Supplementary Note: Sequence edits to a two-helix minibinder against a phosphoenolpyruvate protein kinase

The target is a phosphoenolpyruvate protein kinase from a Gammaproteobacteria bacterium, possibly one domain of it. The site poses a mixed chemical problem. Target residues Leu54, Leu58, Leu61, Val62, Leu65 and Val66 form a greasy helical surface, but basic Arg50, Lys51 and Lys55 lie at one end, and polar Asn38, Gln39, Thr59 and Thr69 are interspersed. A binder must cover the apolar surface without leaving these charged and polar groups poorly matched. All structures and binding effects described here are calculated; none has been measured.

Target sequence: MNHYLKRWQYLEIACRPQVWRRAIKTALLVGTLLMLINQGDLLMRMQLDRKTVLKIILTYLVPYLVSTTSSVAAIVEHERLAD

Starting binder sequence: SEEKRERVEDVFRQAADDVEITLKLFPDVGKEAALLAANILVDIATDLVLDDDDDDPEAEELVEERAEEFLEKVEEMVERQ

Modelled complex:
């Protein structure tokens, strides 16, 4: 069913500074790790064609989104308990 | 085109690899949070791959197919946690 939130509630919470600041930290740390693990040839080539740019964006976008949705879920749970 | 097809396949394959590793690094991520992130990622990846200026129904069909496959992979990942 609708497990937790309507879409606009996720967007509101995702825009909070504590959420996107944490998400940026996670993206920088985990994204750089992913670049080292999965994208070693990217680092060796340093060619910036469209395909390469998309891969770089995805490498940082994935941990950003996972951190954001996880933080939103945690905030929702915390707010329910505080009531 | 062949170049666009390769780009679509590479983007979704890369996304699946990245999600798999990210979920292993954060085993406490909830199933719903992971699936929501995957759906948002599909929306963003689709826009990045297709470029709004191109009207290419074959590319759109390929993206839908690869996106569905990607979401199935993420569901399997979260079921194994």
């Amino acid at each position: 069913m609708n497990h937790y939130l309507k879409r606009w509630q996720y967007l509101e919470i995702a825009c909070r500074p504590q959420v996107w600041r944490r998400a940026i930290k996670t993206a920088l740390l985990v994204g750089t790790l992913l670049m080292l693990i999965n994208q070693g040839d990217l680092l060796m080539r340093m060619q910036l064609d469209r395909k390469t740019v998309l891969k770089i964006i995805l490498t940082y976008l994935v941990p950003y989104l996972v951190s954001t949705t996880s933080s939103v879920a945690a905030i929702v749970e915390h707010e329910r308990l505080a009531d | 085109s062949e170049e666009k097809r390769e780009r679509v396949e590479d983007v979704f394959r890369q996304a699946a690899d990245d999600v798999e590793i990210t979920l292993k690094l954060f085993p406490d991520v909830g199933k719903e949070a992971a699936l929501l992130a995957a759906n948002i990622l599909v929306d963003i990846a689709t826009d990045l791959v297709l470029d709004d200026d191109d009207d290419d129904p074959e590319a759109e069909e390929l993206v839908e197919e690869r996106a569905e496959e990607f979401l199935e992979k993420v569901e399997e990942m979260v079921e194994r946690q």

The binder pairs helix 1 with helix 2 through a short loop. Each round edits the current lead, which changes only where the text says so.

1. The first round tests L25D/A34T on the starting design. Binder Leu25, late in helix 1, packs on target Val30; binder Ala34, in helix 2, lies only lightly against target Thr69. Note re L25D/A34T: predicted to weaken affinity for the target, by a wide margin. The model finds no reliable placement for the variant, so no new contacts can be described. A charged aspartate facing apolar Val30 is a plausible cause, though the A34T edit is not separated from it.

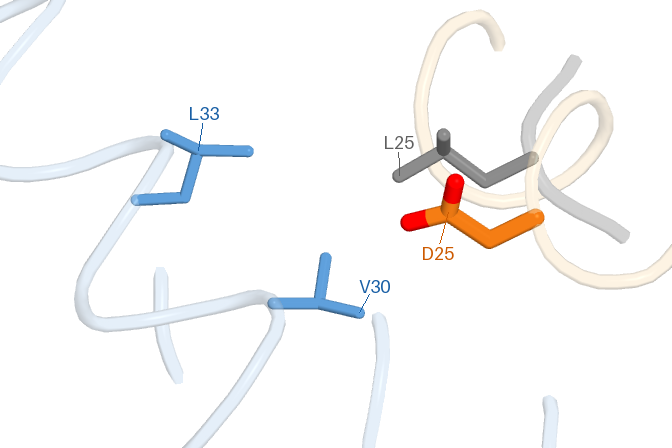
Close-up of L25D in the binder, with the old side chain in gray, the new one in orange and target residues Val30 and Leu33 in blue. Only one of the repeated predictions is pictured each time, with dashes for its possible hydrogen bonds; the text follows the consensus of the predictions, so the two can differ.

2. This round tests R7F/F26M. Binder Arg7, early in helix 1, packs on target Arg50 and Leu54, with its positive charge close to that of Arg50. Binder Phe26, in the loop, packs on target Thr26 and Val30. The interaction made by the R7F/F26M variant is predicted to gain strength over the current lead, and both edits are kept. Phe7 now packs on target Lys51, Leu54 and Lys55, while Met26 reaches Thr26, Val66 and Ser67. Relief of the like-charge clash at position 7 probably helps, but the share due to Met26 is unknown.

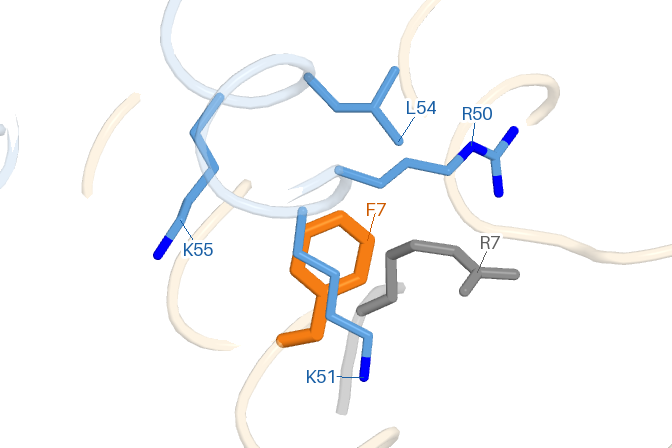
Close-up of R7F in the binder, with target residues Arg50, Lys51, Leu54 and Lys55.

3. The edits are Q14S/D18L, both in helix 1. Binder Gln14 hydrogen-bonds to the side chains of target Gln39 and Thr59 and to the backbone of Lys55, and packs on Asn38. Binder Asp18 hydrogen-bonds to target Asn38 and Thr59 and packs on Leu34, Thr59 and Val62. Scored the Q14S/D18L variant; predicted verdict: strongly detrimental. Ser14 only grazes target Lys55 and Leu58, and Leu18 packs on Leu58, Thr59 and Val62. The likely reason is the loss of the hydrogen bonds at both positions, which the added apolar contact does not repay.

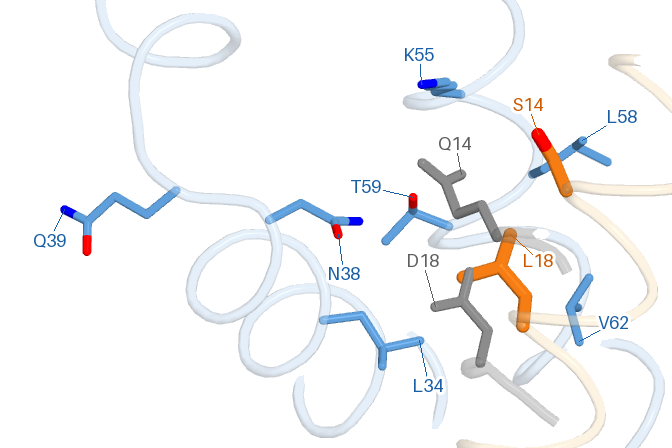
Close-up of D18L and Q14S in the binder, with target residues Leu34, Asn38, Gln39, Lys55, Leu58, Thr59 and Val62.

4. Next comes L25N/V29S. Binder Leu25 packs on target Val30, and binder Val29, in the loop, packs on target Val66 and Ser70. L25N/V29S likely makes the binder, relative to the current lead, a looser binder. Asn25 has no lasting contact with the target, whereas Ser29 forms a hydrogen bond to Ser70. Two apolar side chains have become polar, and the one new hydrogen bond seems not to cover the lost packing.

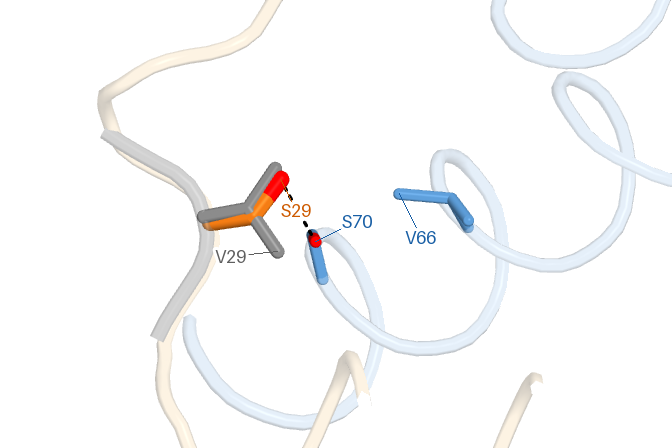
Close-up of V29S in the binder, with target residues Val66 and Ser70.

5. This round moves to helix 2 with A37T/D52V. Binder Ala37 packs on target Leu65, Val66 and Thr69; binder Asp52, near the end of the helix, makes no lasting contact. A37T/D52V in the binder: likely on par with the current lead. Thr37 hydrogen-bonds to the side chain of target Thr69 and the backbone of Leu65, and still packs on Leu65 and Val66. Val52 merely approaches Leu54, and binder Ala45 loses its packing on Leu58. The gains and losses may simply cancel.

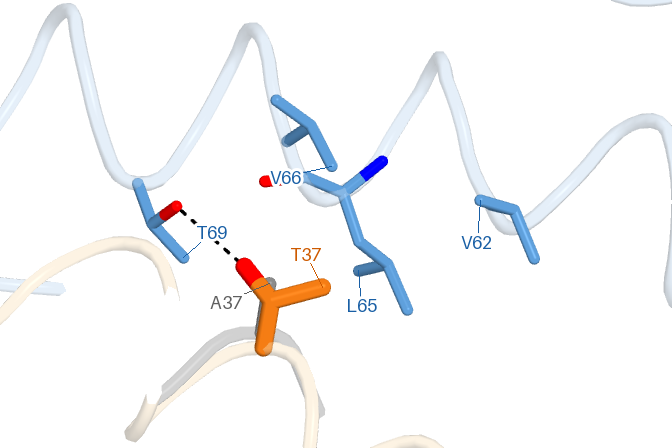
Close-up of A37T in the binder, with target residues Val62, Leu65, Val66 and Thr69.

6. The edits are A37V/A45G, both in helix 2. Binder Ala37 packs on target Leu65, Val66 and Thr69, and binder Ala45 packs on target Leu58. Note re A37V/A45G: predicted to weaken affinity for the target. Val37 keeps all three of its predecessor's contacts, while Gly45 has none that lasts. The missing methyl group at position 45 is therefore the likelier cause, although the two edits were not tried apart.

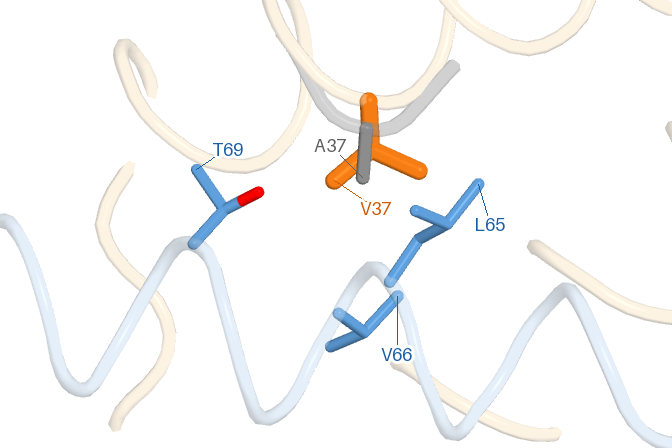
Close-up of A37V in the binder, with target residues Leu65, Val66 and Thr69.

7. Three helix 2 edits are combined: A33D/I40M/D52V. Binder Ala33 packs on target Thr69 and Ser70, and its backbone hydrogen-bonds to Thr69. Binder Ile40 packs on target Leu65, and binder Asp52 makes no lasting contact. The interaction made by the A33D/I40M/D52V variant is predicted to gain strength over the current lead, and all three edits are kept. Asp33 retains the contacts of Ala33, Met40 packs on Tyr10 and Thr69 as well as Leu65, and Val52 still touches nothing steadily. The longer methionine may account for part of the gain; the contacts do not explain what the other two contribute.

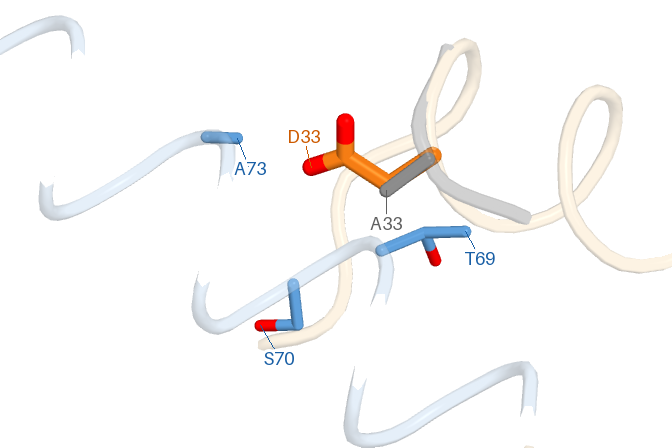
Close-up of A33D in the binder, with target residues Thr69, Ser70 and Ala73.

8. This round tests M40Q/I44L. Binder Met40 packs on target Tyr10, Leu65 and Thr69, and binder Ile44, one turn further along helix 2, packs on target Leu61. Scored the M40Q/I44L variant; predicted verdict: inconsequential. Gln40 gains a hydrogen bond to Tyr10 and keeps its packing there and on Leu65, but loses Thr69. Leu44 sits only loosely by Leu61 and Leu65. The new hydrogen bond may offset the thinner packing.

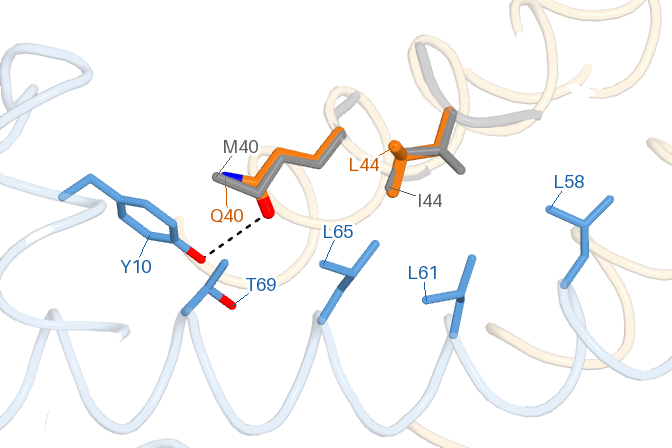
Close-up of M40Q and I44L in the binder, with target residues Tyr10, Leu58, Leu61, Leu65 and Thr69.

9. The edits are D18V/T22V in helix 1. Binder Asp18 hydrogen-bonds to target Asn38 and Thr59 and packs on Leu34, Thr59 and Val62; binder Thr22 packs on target Pro63 and Val66. D18V/T22V likely makes the binder, relative to the current lead, a much looser binder. The modelled complex is too uncertain to assign new contacts. Valine's side chain cannot form the hydrogen bonds that Asp18 makes, which may be the main loss, with T22V as an unresolved second factor.

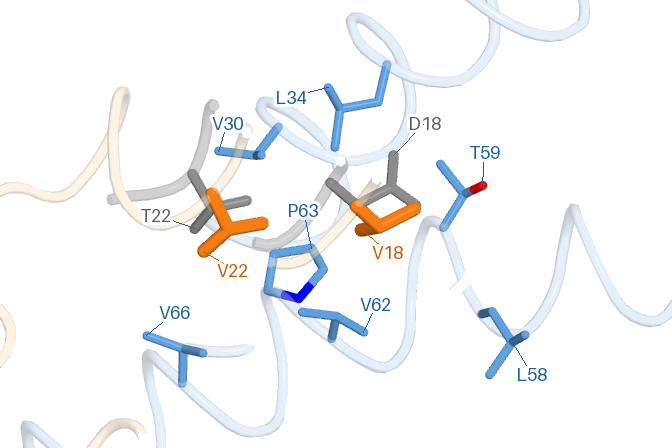
Close-up of D18V and T22V in the binder, with target residues Val30, Leu34, Leu58, Thr59, Val62, Pro63 and Val66.

10. Two apolar swaps in helix 1 follow, V11F/I21V. Binder Val11 lies lightly against target Lys55 and Leu58, and binder Ile21 packs on target Leu34. V11F/I21V in the binder: likely a poorer binder than the current lead. Phe11 packs more firmly, on Leu54 and Leu58, and Val21 still packs on Leu34. However, binder Asp18 loses packing on Thr59 and binder Ala45 loses Leu58, so the bulky ring may disturb its surroundings.

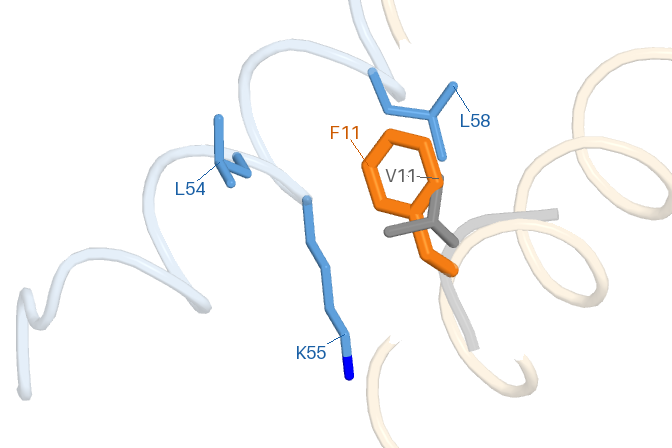
Close-up of V11F in the binder, with target residues Leu54, Lys55 and Leu58.

11. The edits are A15L in helix 1 and D53E near the end of helix 2. Neither binder Ala15 nor binder Asp53 has a lasting contact with the target. Note re A15L/D53E: predicted to improve affinity for the target, and both edits are kept. Leu15 comes lightly against target Leu58 and Val62, and Glu53 forms a salt bridge with Lys51. Glutamate's longer side chain probably lets its charge reach the lysine, though the two edits' shares remain unresolved.

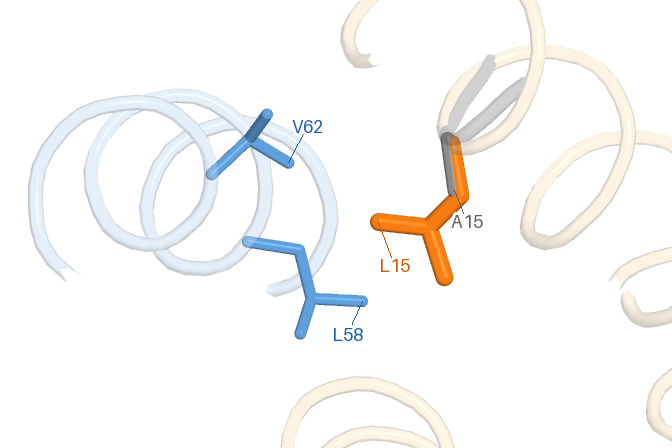
Close-up of A15L in the binder, with target residues Leu58 and Val62.

12. This round tests L25N/D51N. Binder Leu25 packs on target Val30, and binder Asp51, in helix 2, lies lightly against target Arg50. The interaction made by the L25N/D51N variant is predicted to lose strength against the current lead. Asn25 again finds no lasting contact, while Asn51 stays lightly against Arg50. Lost apolar packing at position 25 is a likely contributor, as is the lost negative charge beside Arg50.

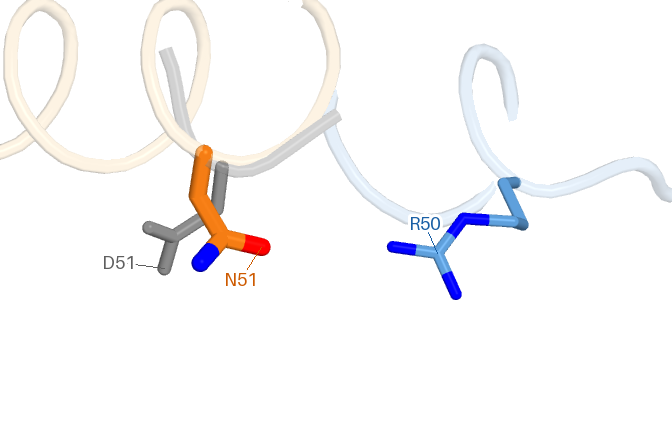
Close-up of D51N in the binder, with target residue Arg50.

13. The edits are M26F/D33S. Binder Met26 packs on target Thr26, Val66 and Ser67. Binder Asp33 packs on target Thr69 and Ser70, with a hydrogen bond from its backbone to Thr69. Scored the M26F/D33S variant; predicted verdict: inconsequential. Phe26 packs on Thr26 and Val30. Ser33 keeps the backbone hydrogen bond and the Thr69 packing, and its side chain adds a hydrogen bond to the backbone of Thr69. Each replacement seems to find an adequate substitute for what it gives up.

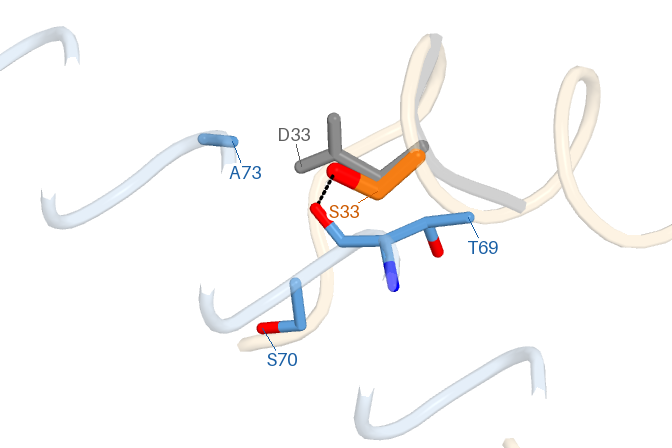
Close-up of D33S in the binder, with target residues Thr69, Ser70 and Ala73.

14. This round pairs D18I in helix 1 with A45L in helix 2. Binder Asp18 hydrogen-bonds to target Asn38 and Thr59 and packs on Leu34, Thr59 and Val62; binder Ala45 packs on target Leu58. D18I/A45L likely makes the binder, relative to the current lead, a much looser binder. Ile18 packs on Leu58, Thr59 and Val62, and Leu45 on Leu54 and Leu58, yet binder Phe7 loses Leu54 and Lys55. The absent Asp18 hydrogen bonds are again a likely cause, with crowding by Leu45 also possible.

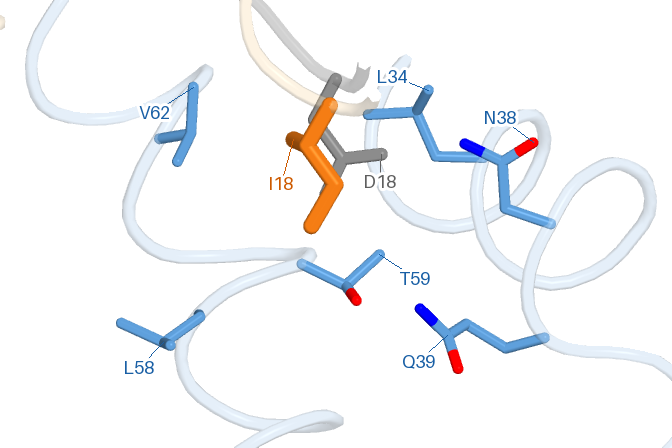
Close-up of D18I in the binder, with target residues Leu34, Asn38, Gln39, Leu58, Thr59 and Val62.

15. The edits are D33E/L41Y in helix 2. Binder Asp33 packs on target Thr69 and Ser70 and hydrogen-bonds to Thr69 through its backbone; binder Leu41 packs on target Leu61, Val62 and Leu65. D33E/L41Y in the binder: likely a far poorer binder than the current lead. Glu33 keeps its predecessor's contacts and adds Ala73. Tyr41 hydrogen-bonds to the backbone of Val62 but no longer packs on Leu61. The larger, partly polar tyrosine may suit this greasy spot badly, but the contacts alone do not explain so large a drop.

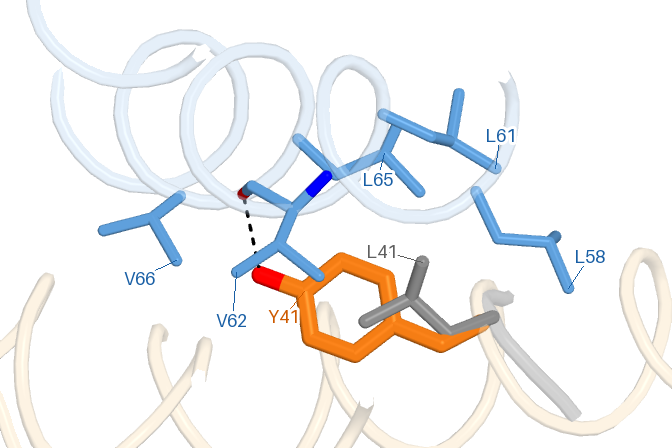
Close-up of L41Y in the binder, with target residues Leu58, Leu61, Val62, Leu65 and Val66.

16. This round tests E32D/A34M at the start of helix 2. Binder Glu32 hydrogen-bonds to the backbone of target Met1, and binder Ala34 only brushes target Thr69. Note re E32D/A34M: predicted to leave affinity for the target as is. The shorter Asp32 has no lasting contact, whereas Met34 packs on Val66. In helix 1, binder Val19 loses Val62 and binder Thr22 loses Pro63. The new methionine packing may balance these losses.

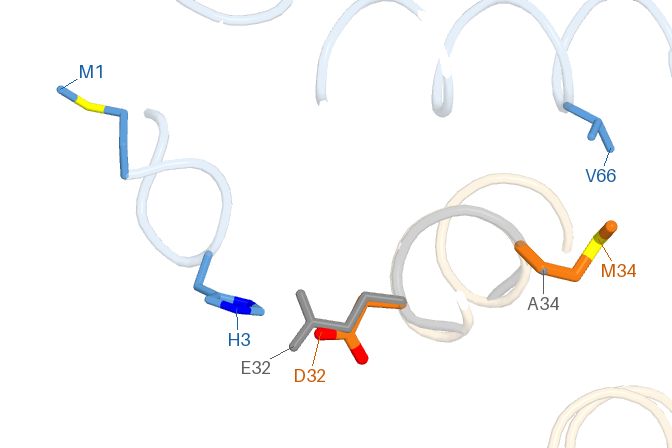
Close-up of A34M and E32D in the binder, with target residues Met1, His3 and Val66.

17. The edits are F7Y/I21K in helix 1. Binder Phe7 packs on target Lys51, Leu54 and Lys55, and binder Ile21 packs on target Leu34. The interaction made by the F7Y/I21K variant is predicted to keep the strength of the current lead. Tyr7 hydrogen-bonds to the backbone of Lys51 and packs on that residue, but gives up Leu54 and Lys55. Lys21 still packs on Leu34, probably through the apolar part of its long side chain.

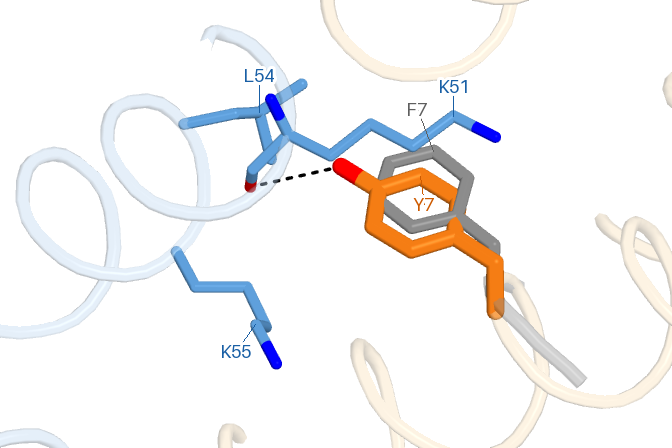
Close-up of F7Y in the binder, with target residues Lys51, Leu54 and Lys55.

The best design is therefore the lead from round 11, which carries R7F, A15L, F26M, A33D, I40M, D52V and D53E. It is predicted to bind far better than the starting design.

Final binder sequence: SEEKREFVEDVFRQLADDVEITLKLMPDVGKEDALLAANMLVDIATDLVLDVEDDDPEAEELVEERAEEFLEKVEEMVERQ

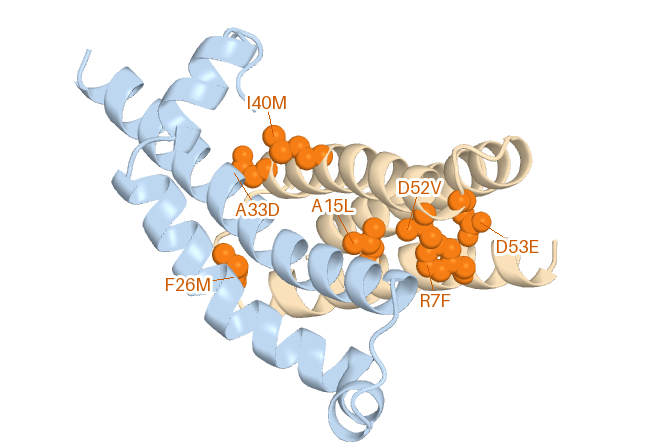
The whole final complex, with the target in pale blue, the binder in pale orange and the side chains that differ from the start shown as orange spheres.

What this target wants from a binder

The predictions favor a binder that is greasy along most of its face but polar at a few exact points. Position 18 gives the most consistent signal: leucine, valine and isoleucine all come out far worse than aspartate, which hydrogen-bonds to target Asn38 and Thr59. Each was tested alongside another edit, so the size of the effect is uncertain. Gln14 serves the same polar patch, though its only replacement, serine, was tried together with D18L.

Position 25 favors an apolar side chain against target Val30; every variant with aspartate or asparagine there is predicted to be worse. Leu41 appears well suited to target Leu61, Val62 and Leu65, with the caution that tyrosine was tried only beside D33E. At position 45, the small alanine looks safest, since the variants with glycine and leucine both lose ground, again in company.

Near the basic end, the predictions favor an aromatic residue at position 7, where phenylalanine and tyrosine appear equivalent, and acidic residues within reach of target Lys51 and Lys55, such as Glu53 and Asp10. A positive charge close to Arg50 is best avoided. Other positions look more forgiving: 26 accepts methionine or phenylalanine, 40 methionine or glutamine, and 33 aspartate or serine. Above all, the predictions advise against trading a hydrogen bond to the target's polar patch for more grease, or placing polar groups where the target offers only apolar surface.